A phenylalanine on one helix sits at the heart of this binding site, flanked by leucines and edged with charged side chains. It belongs to our target, an HTH cro/C1-type domain-containing protein from Bacteroidales, and the binder is a nanobody. Every structure and binding effect here is a model prediction, so experiments might show something different.

Target sequence: MKPLGQLIKEELAAQERSVSWFARKLNIDRSNVYRLFQKNSIDTLLLARICRVLGKNFFEILSGEFDRVHNSRQ

Starting nanobody: QVQLQESGGGLVQAGGSLRLSCKASGISISSVVNTWYRQAPGKERELVALILGGKPIHTVDSVKGRFTISRDNVQNTVYLEMNNLKPEDTAVYYCNAVDLDELEQYWGQGTQVTVSS

The predicted pose of the binder on its target:
């Protein structure tokens, strides 16, 4: 699976929203948004806010990846 | 009033096991995202594992296969079972709850885990 921050960056791009827009919606600096894109793991409250802003359930994506890893390892 | 109380920390030799508990009051753990975080001296707090809807949904790579998050809705308690502990796991472990509807979070006060070599 791609890093979670990269999945969020790709979704923002797919929705054609700017980093500045995203930073404003999350009430964080643009620099913190760029740092967010580099992370494999994101604080749960921040992730919940990101899900609301983008209208996409990233917790479900994490859940699907968790099942794939545990099931494929037998 | 929401409260999270961690317990089960302590001193353990490398290779040993501990089970951390996080008892919640004032909120049902069945309706929130529960997360264990840890913070070692001089380091940033890091996410360890999280559970939503009774199902573990993420575990950080450094503890994969060694740590398991679970919950007991009747006891309103979240657990972190830690096996094959390493000195690198030494940290204060924090319980966290996030209410997805209200976008609110709650923290416990933390429990110390110390793993000696």
């Amino acid at each position: 699976m791609k890093p979670l921050g990269q999945l969020i960056k790709e979704e923002l791009a797919a929705q054609e929203r700017s980093v500045s827009w995203f930073a404003r919606k999350l009430n964080i600096d643009r620099s913190n948004v760029y740092r967010l894109f580099q992370k494999n793991s994101i604080d749960t409250l921040l992730l919940a806010r990101i899900c609301r802003v983008l209208g996409k359930n990233f917790f479900e994506i994490l859940s699907g990846e968790f099942d794939r890893v545990h099931n494929s390892r037998q | 009033q929401v409260q999270l109380q961690e317990s089960g920390g302590g001193l353990v030799q490398a290779g040993g096991s501990l089970r951390l508990s996080c008892k919640a009051s004032g909120i049902s753990i069945s309706s929130v995202v529960n997360t264990w975080y840890r913070q070692a001296p001089g380091k940033e707090r890091e996410l360890v594992a999280l559970i939503l809807g009774g199902k573990p949904i993420h575990t950080v790579d450094s503890v994969k296969g060694r740590f398991t998050i679970s919950r007991d809705n009747v006891q309103n308690t979240v657990y972190l079972e830690m096996n094959n502990l390493k000195p690198e796991d030494t940290a204060v472990y924090y319980c966290n709850a996030v209410d997805l509807d209200e976008l609110e979070q709650y923290w416990g006060q933390g429990t110390q885990v110390t793993v000696s070599s």

That phenylalanine is target Phe59, which the nanobody approaches with all three CDR loops. Numbering is sequential along each chain, with no antibody scheme. Each step edits the nanobody's parent sequence, the best design so far, and is compared with it.

## Step 1: Along CDR2

Problem: Lys55 bonds to target Ser63 and Asp67, Ile57 rests on target Phe59 and Ser63, and Thr59 grazes target Phe66. What happens with Lys55 to Thr, Ile57 to Leu and Thr59 to His?

Solution: The variant is a poorer predicted binder and is dropped. It has no reliable pose, though threonine's inability to replace the lysine's salt bridge may contribute.

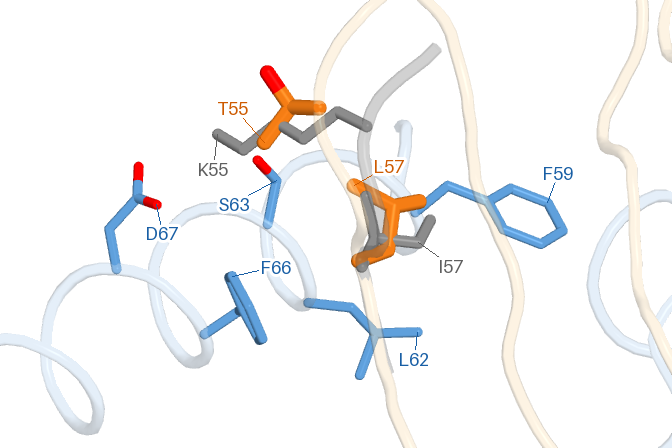
Ile57 to Leu and Lys55 to Thr near target Phe59, Ser63 and Asp67, with old side chains gray, new ones orange and target residues blue. The close-ups each come from a single predicted structure, whose polar contacts are dashed; the text goes by what most predictions agree on, which may be fewer bonds.

## Step 2: Trading rings

Problem: Ser28 in CDR1 makes no lasting contact, while His58 in CDR2 leans on target Leu62. How do Ser28 to Ile and His58 to Tyr fare?

Solution: The calculation favors the pair, and both are kept. Ile28 stays clear, Tyr58 only brushes target Leu62 and Phe66, and the binder's Ile57 now reaches that leucine. These modest changes leave the gain unexplained.

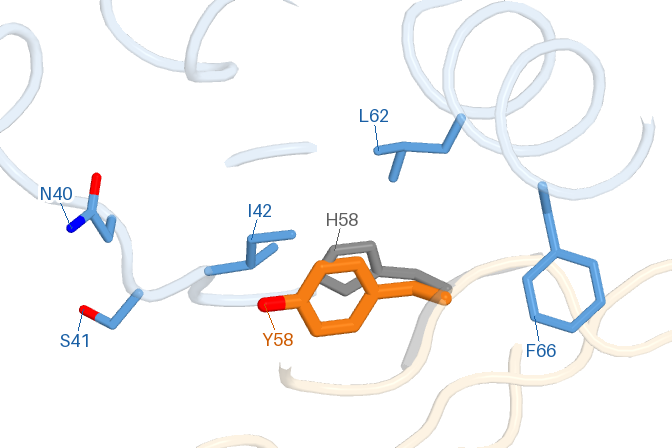
His58 to Tyr near target Ser41, Leu62 and Phe66.

## Step 3: Beside the phenylalanine

Problem: Leu52 in CDR2 touches target Phe59. In CDR3, Glu102 has no steady partner and Gln105 touches target Leu45. What follows Leu52 to Tyr, Glu102 to Leu and Gln105 to Glu?

Solution: The modelled interaction gets stronger, and all three carry forward. Tyr52 still meets target Phe59 and adds hydrogen bonds to target Asn57 and Glu60. Positions 102 and 105 gain no partners, but the binder's framework Arg45 forms a salt bridge with target Asp43. Either set of new bonds could help.

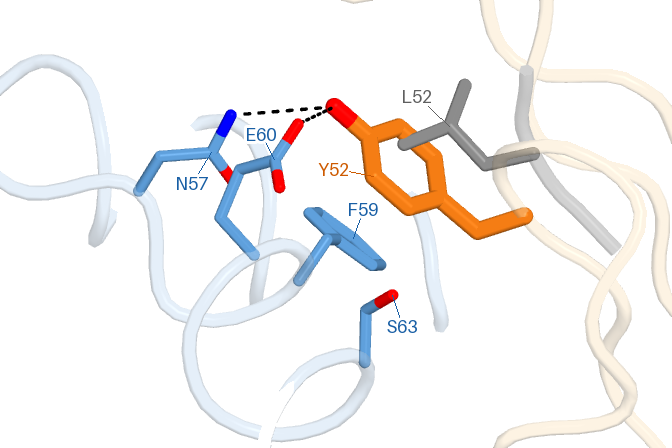
Leu52 to Tyr near target Asn57, Phe59 and Glu60.

## Step 4: Arginines and an isomer

Problem: Lys55 contacts target Ser63, Phe66 and Asp67. Leu100 in CDR3 lies against target Ala48 and Phe59, with a backbone hydrogen bond to target Arg52, and Glu105 touches target Leu45. What about Lys55 to Arg, Leu100 to Ile and Glu105 to Arg?

Solution: This set is strongly disfavored by the calculation, so the parent sequence stays. Arg55 preserves the lysine's bonds, but Ile100 loses the backbone bond, perhaps through branching close to the main chain. Arg105 pairs with target Asp43, apparently displacing the binder's Arg45, and the binder's Thr35 loses its bond to target Thr44. New bonds can cost old ones.

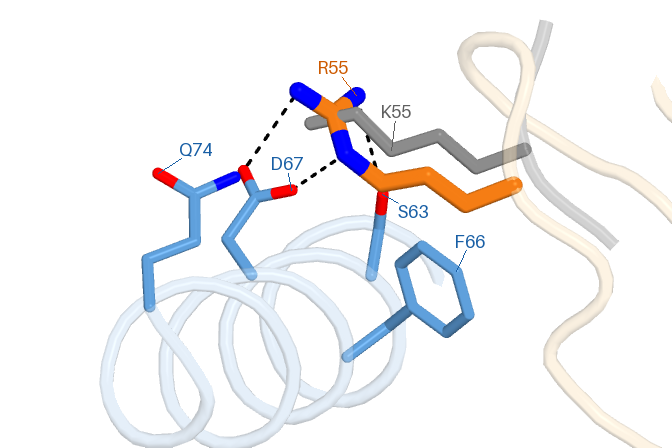
Lys55 to Arg near target Ser63, Phe66 and Asp67.

## Step 5: Across three loops

Problem: Thr35 in CDR1 hydrogen-bonds to target Thr44, Tyr52 to target Asn57 and Glu60, and the backbone of Asp101 in CDR3 to target Arg52. Tyr58 now rests on target Ser41. How do Thr35 to Ser, Tyr52 to Leu, Tyr58 to Leu and Asp101 to Glu compare?

Solution: They give a much poorer predicted binder and are discarded. Ser35 and Glu101 keep their bonds, Leu58 moves to target Leu62, and Leu52 only skims target Phe59. The unedited Arg45 and Lys55 each lose a bond too, suggesting a general loosening with no single culprit.

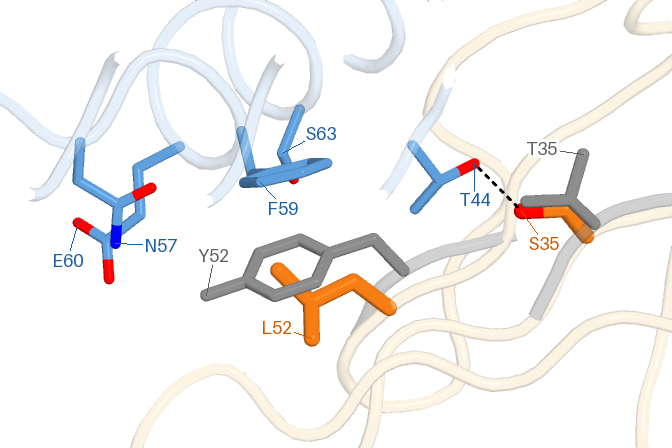
Tyr52 to Leu and Thr35 to Ser near target Thr44, Asn57, Phe59 and Glu60.

## Step 6: Two leucines

Problem: Leu50 in CDR2 meets target Phe59, and Leu103 in CDR3 spans target Ala48, Arg49 and Arg52. What do Leu50 to Asp and Leu103 to Pro do?

Solution: The modelled interaction gets far weaker, and neither is kept. No trustworthy pose emerges. Aspartate would put a charge against a hydrophobic ring, and proline could distort CDR3.

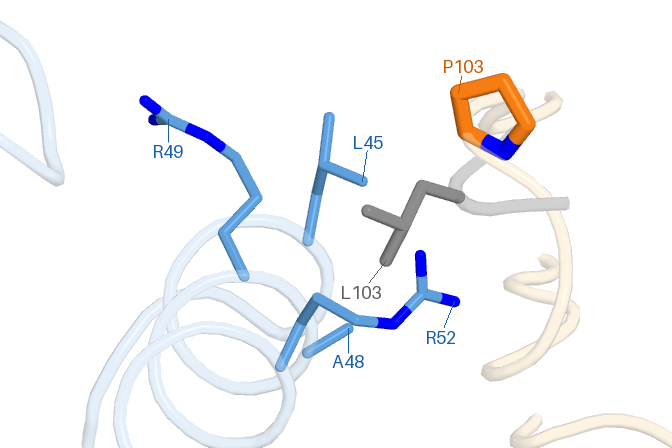
Leu103 to Pro, laid onto the parent sequence's pose, near target Ala48, Arg49 and Arg52.

## Step 7: A pair of charges

Problem: Tyr52 contacts target Asn57, Phe59 and Glu60, Ile57 covers target Phe59, Leu62 and Ser63, and Val98 in CDR3 sits on target Thr44 and Leu45. What comes of Tyr52 to Arg, Ile57 to Glu and Val98 to Ile?

Solution: The calculation heavily disfavors them, leaving the parent sequence unchanged. The binder's placement is uncertain, but burying glutamate against target Phe59 and Leu62 is a plausible cost.

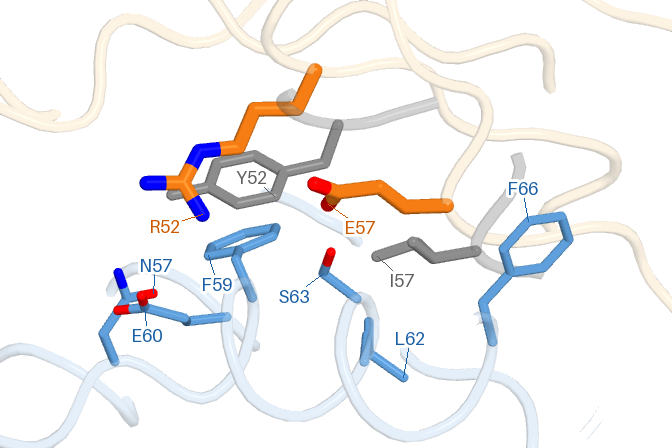
Ile57 to Glu and Tyr52 to Arg near target Phe59, Glu60 and Leu62.

## Step 8: Larger side chains

Problem: Leu50 touches target Phe59, and Val98 touches target Thr44 and Leu45. How does the site respond to Leu50 to Tyr and Val98 to Arg?

Solution: The result is a far poorer predicted binder, also set aside. With no dependable pose, crowding is only a guess: both side chains grow, and arginine brings charge to a largely nonpolar contact.

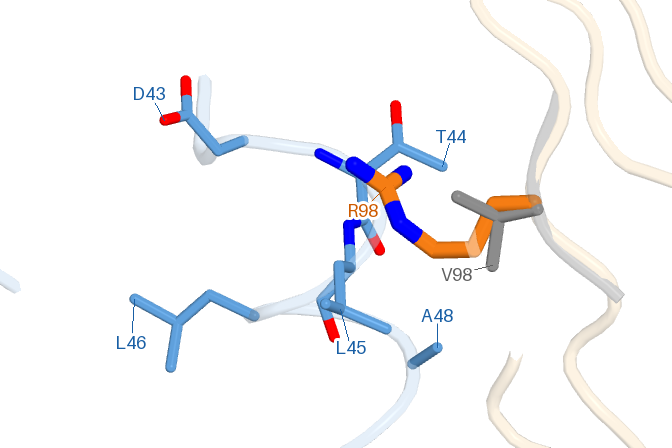
Val98 to Arg, laid onto the parent sequence's pose, near target Thr44 and Leu45.

## Step 9: A glycine and an aspartate

Problem: Gly53 in CDR2 has no steady contact, and Asp101 bonds to target Arg52 through its backbone. What is the effect of Gly53 to Lys and Asp101 to Glu?

Solution: The pair is favored by the calculation and joins the parent sequence. Lys53 forms a salt bridge with target Glu60, while Glu101 keeps the backbone bond. Charge pairing may contribute, though the lysine is not tested alone.

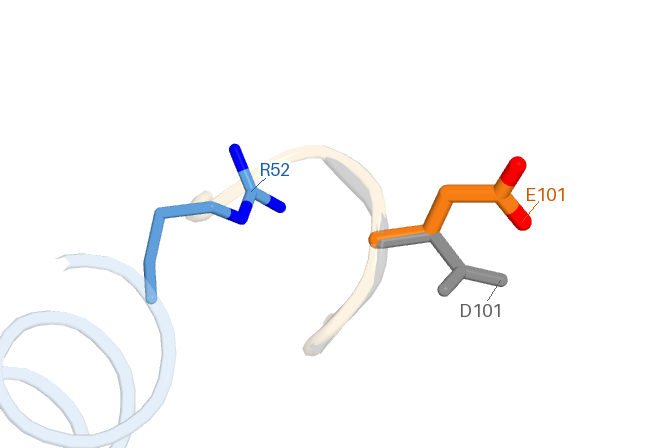
Asp101 to Glu beside target Arg52.

## Step 10: Reshaping CDR2

Problem: Leu50 now touches target Thr44 and Phe59, Ile57 covers target Phe59, Leu62 and Ser63, and Tyr58 meets target Ser41. What about Leu50 to Met, Ile57 to Phe and Tyr58 to Arg?

Solution: The modelled interaction weakens sharply, and the edits are dropped. Met50 keeps its partners, but Phe57 leaves target Phe59 and Arg58 finds no stable contact. The binder's Tyr52 also loses its bond to target Glu60, so the bulkier residues may unsettle the loop.

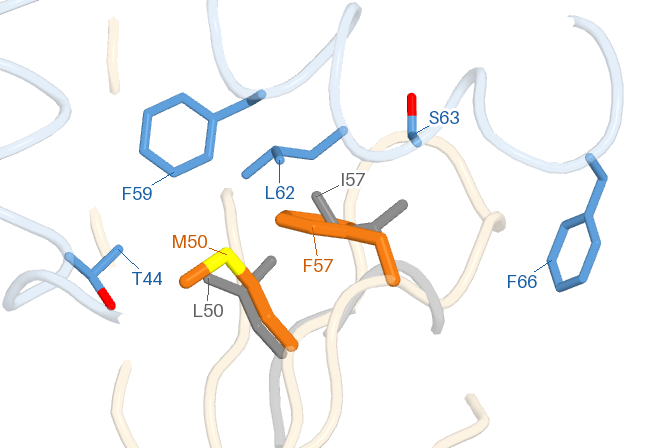
Ile57 to Phe and Leu50 to Met near target Thr44, Phe59 and Leu62.

## Step 11: Valine, tyrosine and proline

Problem: Val33 in CDR1 touches target Thr44 and Phe59, Tyr52 spans target Asn57, Phe59, Glu60 and Ser63, and Pro56 in CDR2 rests on target Phe66. How do Val33 to Leu, Tyr52 to Asn and Pro56 to Leu fare?

Solution: They are strongly disfavored by the calculation and not retained. The pose shifts: Leu33 holds its contacts, Asn52 disengages, and Leu56 moves to target Phe59 and Ser63. The Lys53 salt bridge disappears too. Proline may have been holding the loop in shape.

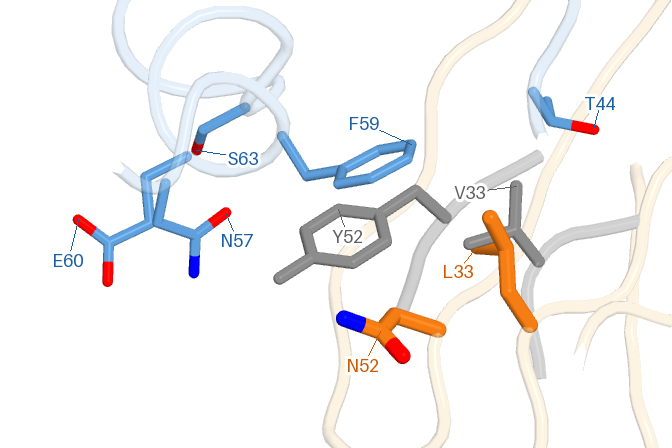
Tyr52 to Asn and Val33 to Leu near target Thr44, Phe59 and Glu60.

## Step 12: Smaller side chains

Problem: Tyr52 bonds to target Asn57 and Glu60, Ile57 covers target Phe59, Leu62 and Ser63, Tyr58 meets target Ser41, and Leu103 spans target Ala48, Arg49 and Arg52. What follows Tyr52 to Phe, Ile57 to Val, Tyr58 to Phe and Leu103 to Thr?

Solution: This is a much poorer predicted binder, so the parent sequence stands. Phe58 keeps its contact, but Phe52 cannot make the hydroxyl's bonds, Val57 misses target Phe59, and Thr103 reaches only target Arg49. The losses may add up, with thinner CDR3 packing a plausible contributor.

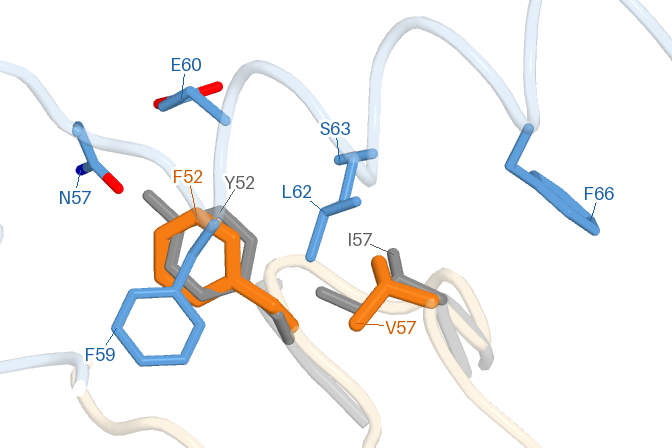
Tyr52 to Phe and Ile57 to Val near target Asn57, Phe59, Glu60 and Leu62.

## Step 13: Around the threonine

Problem: Thr35 bonds to target Thr44, Leu50 touches that residue and target Phe59, Ile57 covers target Phe59, Leu62 and Ser63, and Glu101's backbone holds target Arg52. What do Thr35 to Asn, Leu50 to Thr, Ile57 to Met and Glu101 to Tyr do?

Solution: The modelled interaction gets much weaker, and none is kept. Asn35, Met57 and Tyr101 preserve the old contacts, but Thr50 leaves target Phe59 and scarcely reaches Thr44. Threonine may be too short and polar here.

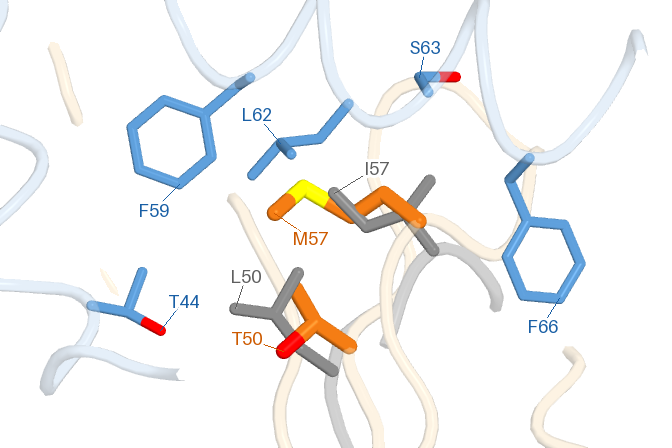
Ile57 to Met and Leu50 to Thr near target Thr44, Phe59 and Leu62.

## Step 14: Shorter acids

Problem: Ile29 in CDR1 has no steady partner, Glu101's backbone bonds to target Arg52, and Glu105 touches target Leu45. Do Ile29 to Leu, Glu101 to Asp and Glu105 to Asp matter?

Solution: Predicted binding is essentially unchanged, and the parent sequence stays. All three positions behave as before, suggesting that the length of these acids matters little.

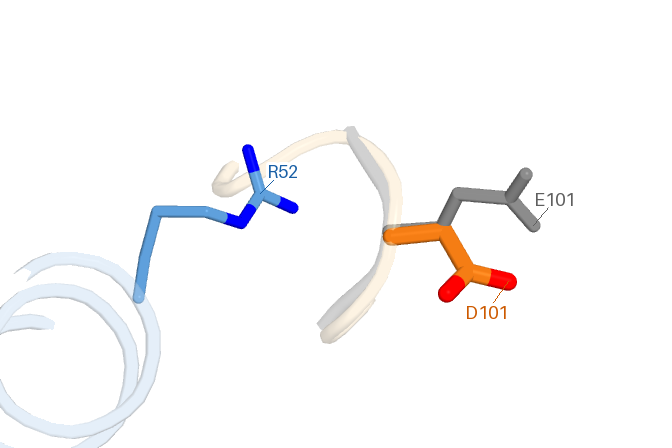
Glu101 to Asp beside target Arg52.

## Step 15: Earlier residues revisited

Problem: Tyr52 hydrogen-bonds to target Asn57 and Glu60, Lys53 pairs with that glutamate, and Glu101's backbone holds target Arg52. What happens with Tyr52 to Leu, Lys53 to Gly and Glu101 to Asp?

Solution: The calculation has no clear preference, so the parent sequence remains. Leu52 touches only target Phe59, Gly53 makes no lasting contact, and Asp101 keeps its bond. The binder's framework Tyr37 regains a bond to target Thr44, which may compensate. The bonds to target Asn57 and Glu60 appear dispensable, a caution against crediting them for steps 3 and 9.

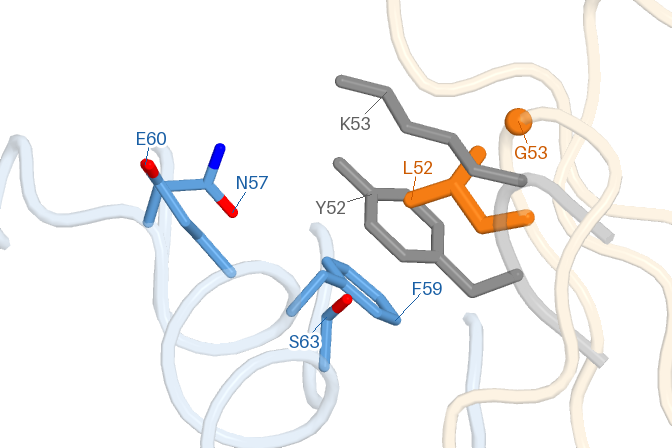
Tyr52 to Leu and Lys53 to Gly near target Asn57, Phe59 and Glu60.

## Step 16: A ring at position 56

Problem: Val33 touches target Thr44 and Phe59, Pro56 rests on target Phe66, and Ile57 covers target Phe59, Leu62 and Ser63. How do Val33 to Leu, Pro56 to Tyr and Ile57 to Leu compare?

Solution: The variant is a poorer predicted binder and is dropped. Leu33 keeps its partners, but the pose shifts, taking Tyr56 to target Asn57, Phe59 and Glu60, and Leu57 to target Ser63 and Phe66. The binder's Thr35 loses its bond to target Thr44. As in step 11, replacing proline may reshape CDR2, though Leu33 appears both times.

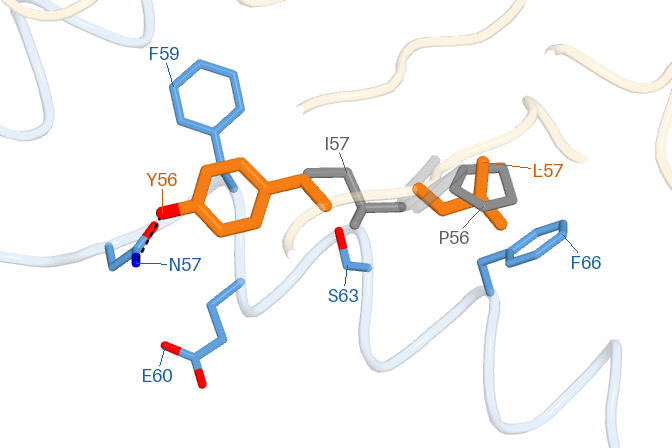
Ile57 to Leu and Pro56 to Tyr near target Asn57, Phe59 and Phe66, with the old binder laid onto the new pose.

## Step 17: CDR1 and beyond

Problem: Ser31 and Val32 in CDR1 have no steady contacts, Ile57 covers target Phe59, Leu62 and Ser63, and Glu101's backbone holds target Arg52. What comes of Ser31 to Thr, Val32 to His, Ile57 to Val and Glu101 to Gln?

Solution: The modelled interaction gets stronger, and all four are kept. Thr31 and His32 stay clear, Val57 touches only target Leu62, and Gln101 preserves the backbone bond. The binder's Tyr37 regains a bond to target Thr44, but the contacts do not fully explain the gain. Val57 alone seems unlikely to account for step 12.

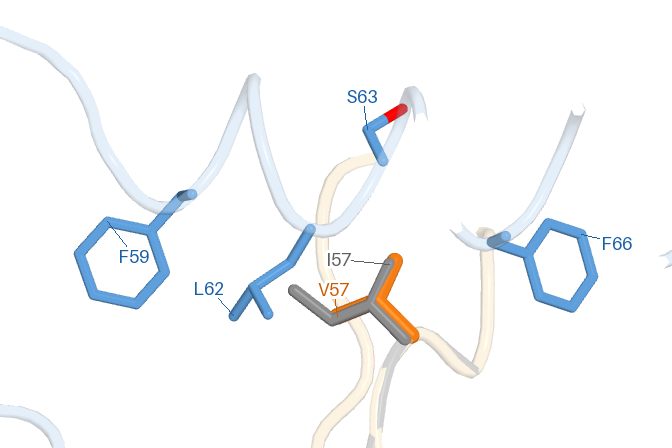
Ile57 to Val near target Phe59, Leu62 and Ser63.

## What this target wants

The best design combines steps 2, 3, 9 and 17. It is a far better predicted binder than the start, with a confidently modelled interface.

Final nanobody: QVQLQESGGGLVQAGGSLRLSCKASGIIISTHVNTWYRQAPGKERELVALIYKGKPVYTVDSVKGRFTISRDNVQNTVYLEMNNLKPEDTAVYYCNAVDLQLLEEYWGQGTQVTVSS

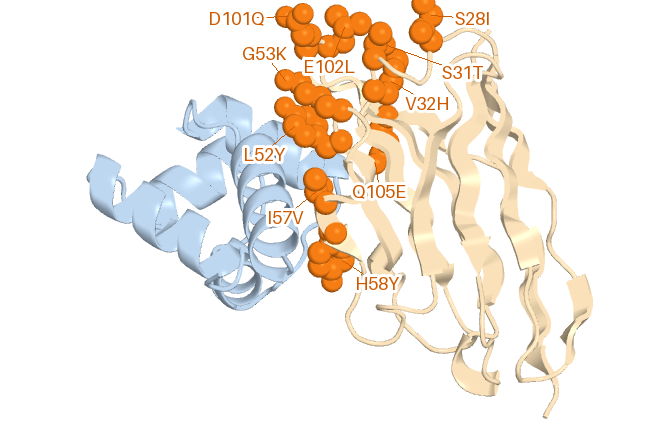
The final complex, with the target pale blue, the binder pale orange and side chains that differ from the start as orange spheres.

The predictions favor a closely fitted hydrophobic centre. Binder Val33, Leu50 and Leu100 surround target Phe59, Val98 covers target Thr44 and Leu45, and Leu103 lies along target Ala48, Arg49 and Arg52. Binder position 57 suits valine or isoleucine near target Leu62, with Pro56 against target Phe66.

Around that centre, the favored designs pair binder Thr35 and Tyr37 with target Thr44, binder Arg45 with target Asp43, and binder Lys55 with target Ser63 and Asp67. Backbone bonds from binder positions 100 and 101 hold target Arg52, and position 101 accepts Asp, Glu or Gln. Binder Tyr52 and Lys53 complement target Glu60 but seem optional.

Since edits come in groups, the cautions are tentative. The calculation disfavors variants that put charge at binder positions 50, 57 or 98, add bulk at 50 or 57, or replace Pro56, Leu100 or Leu103.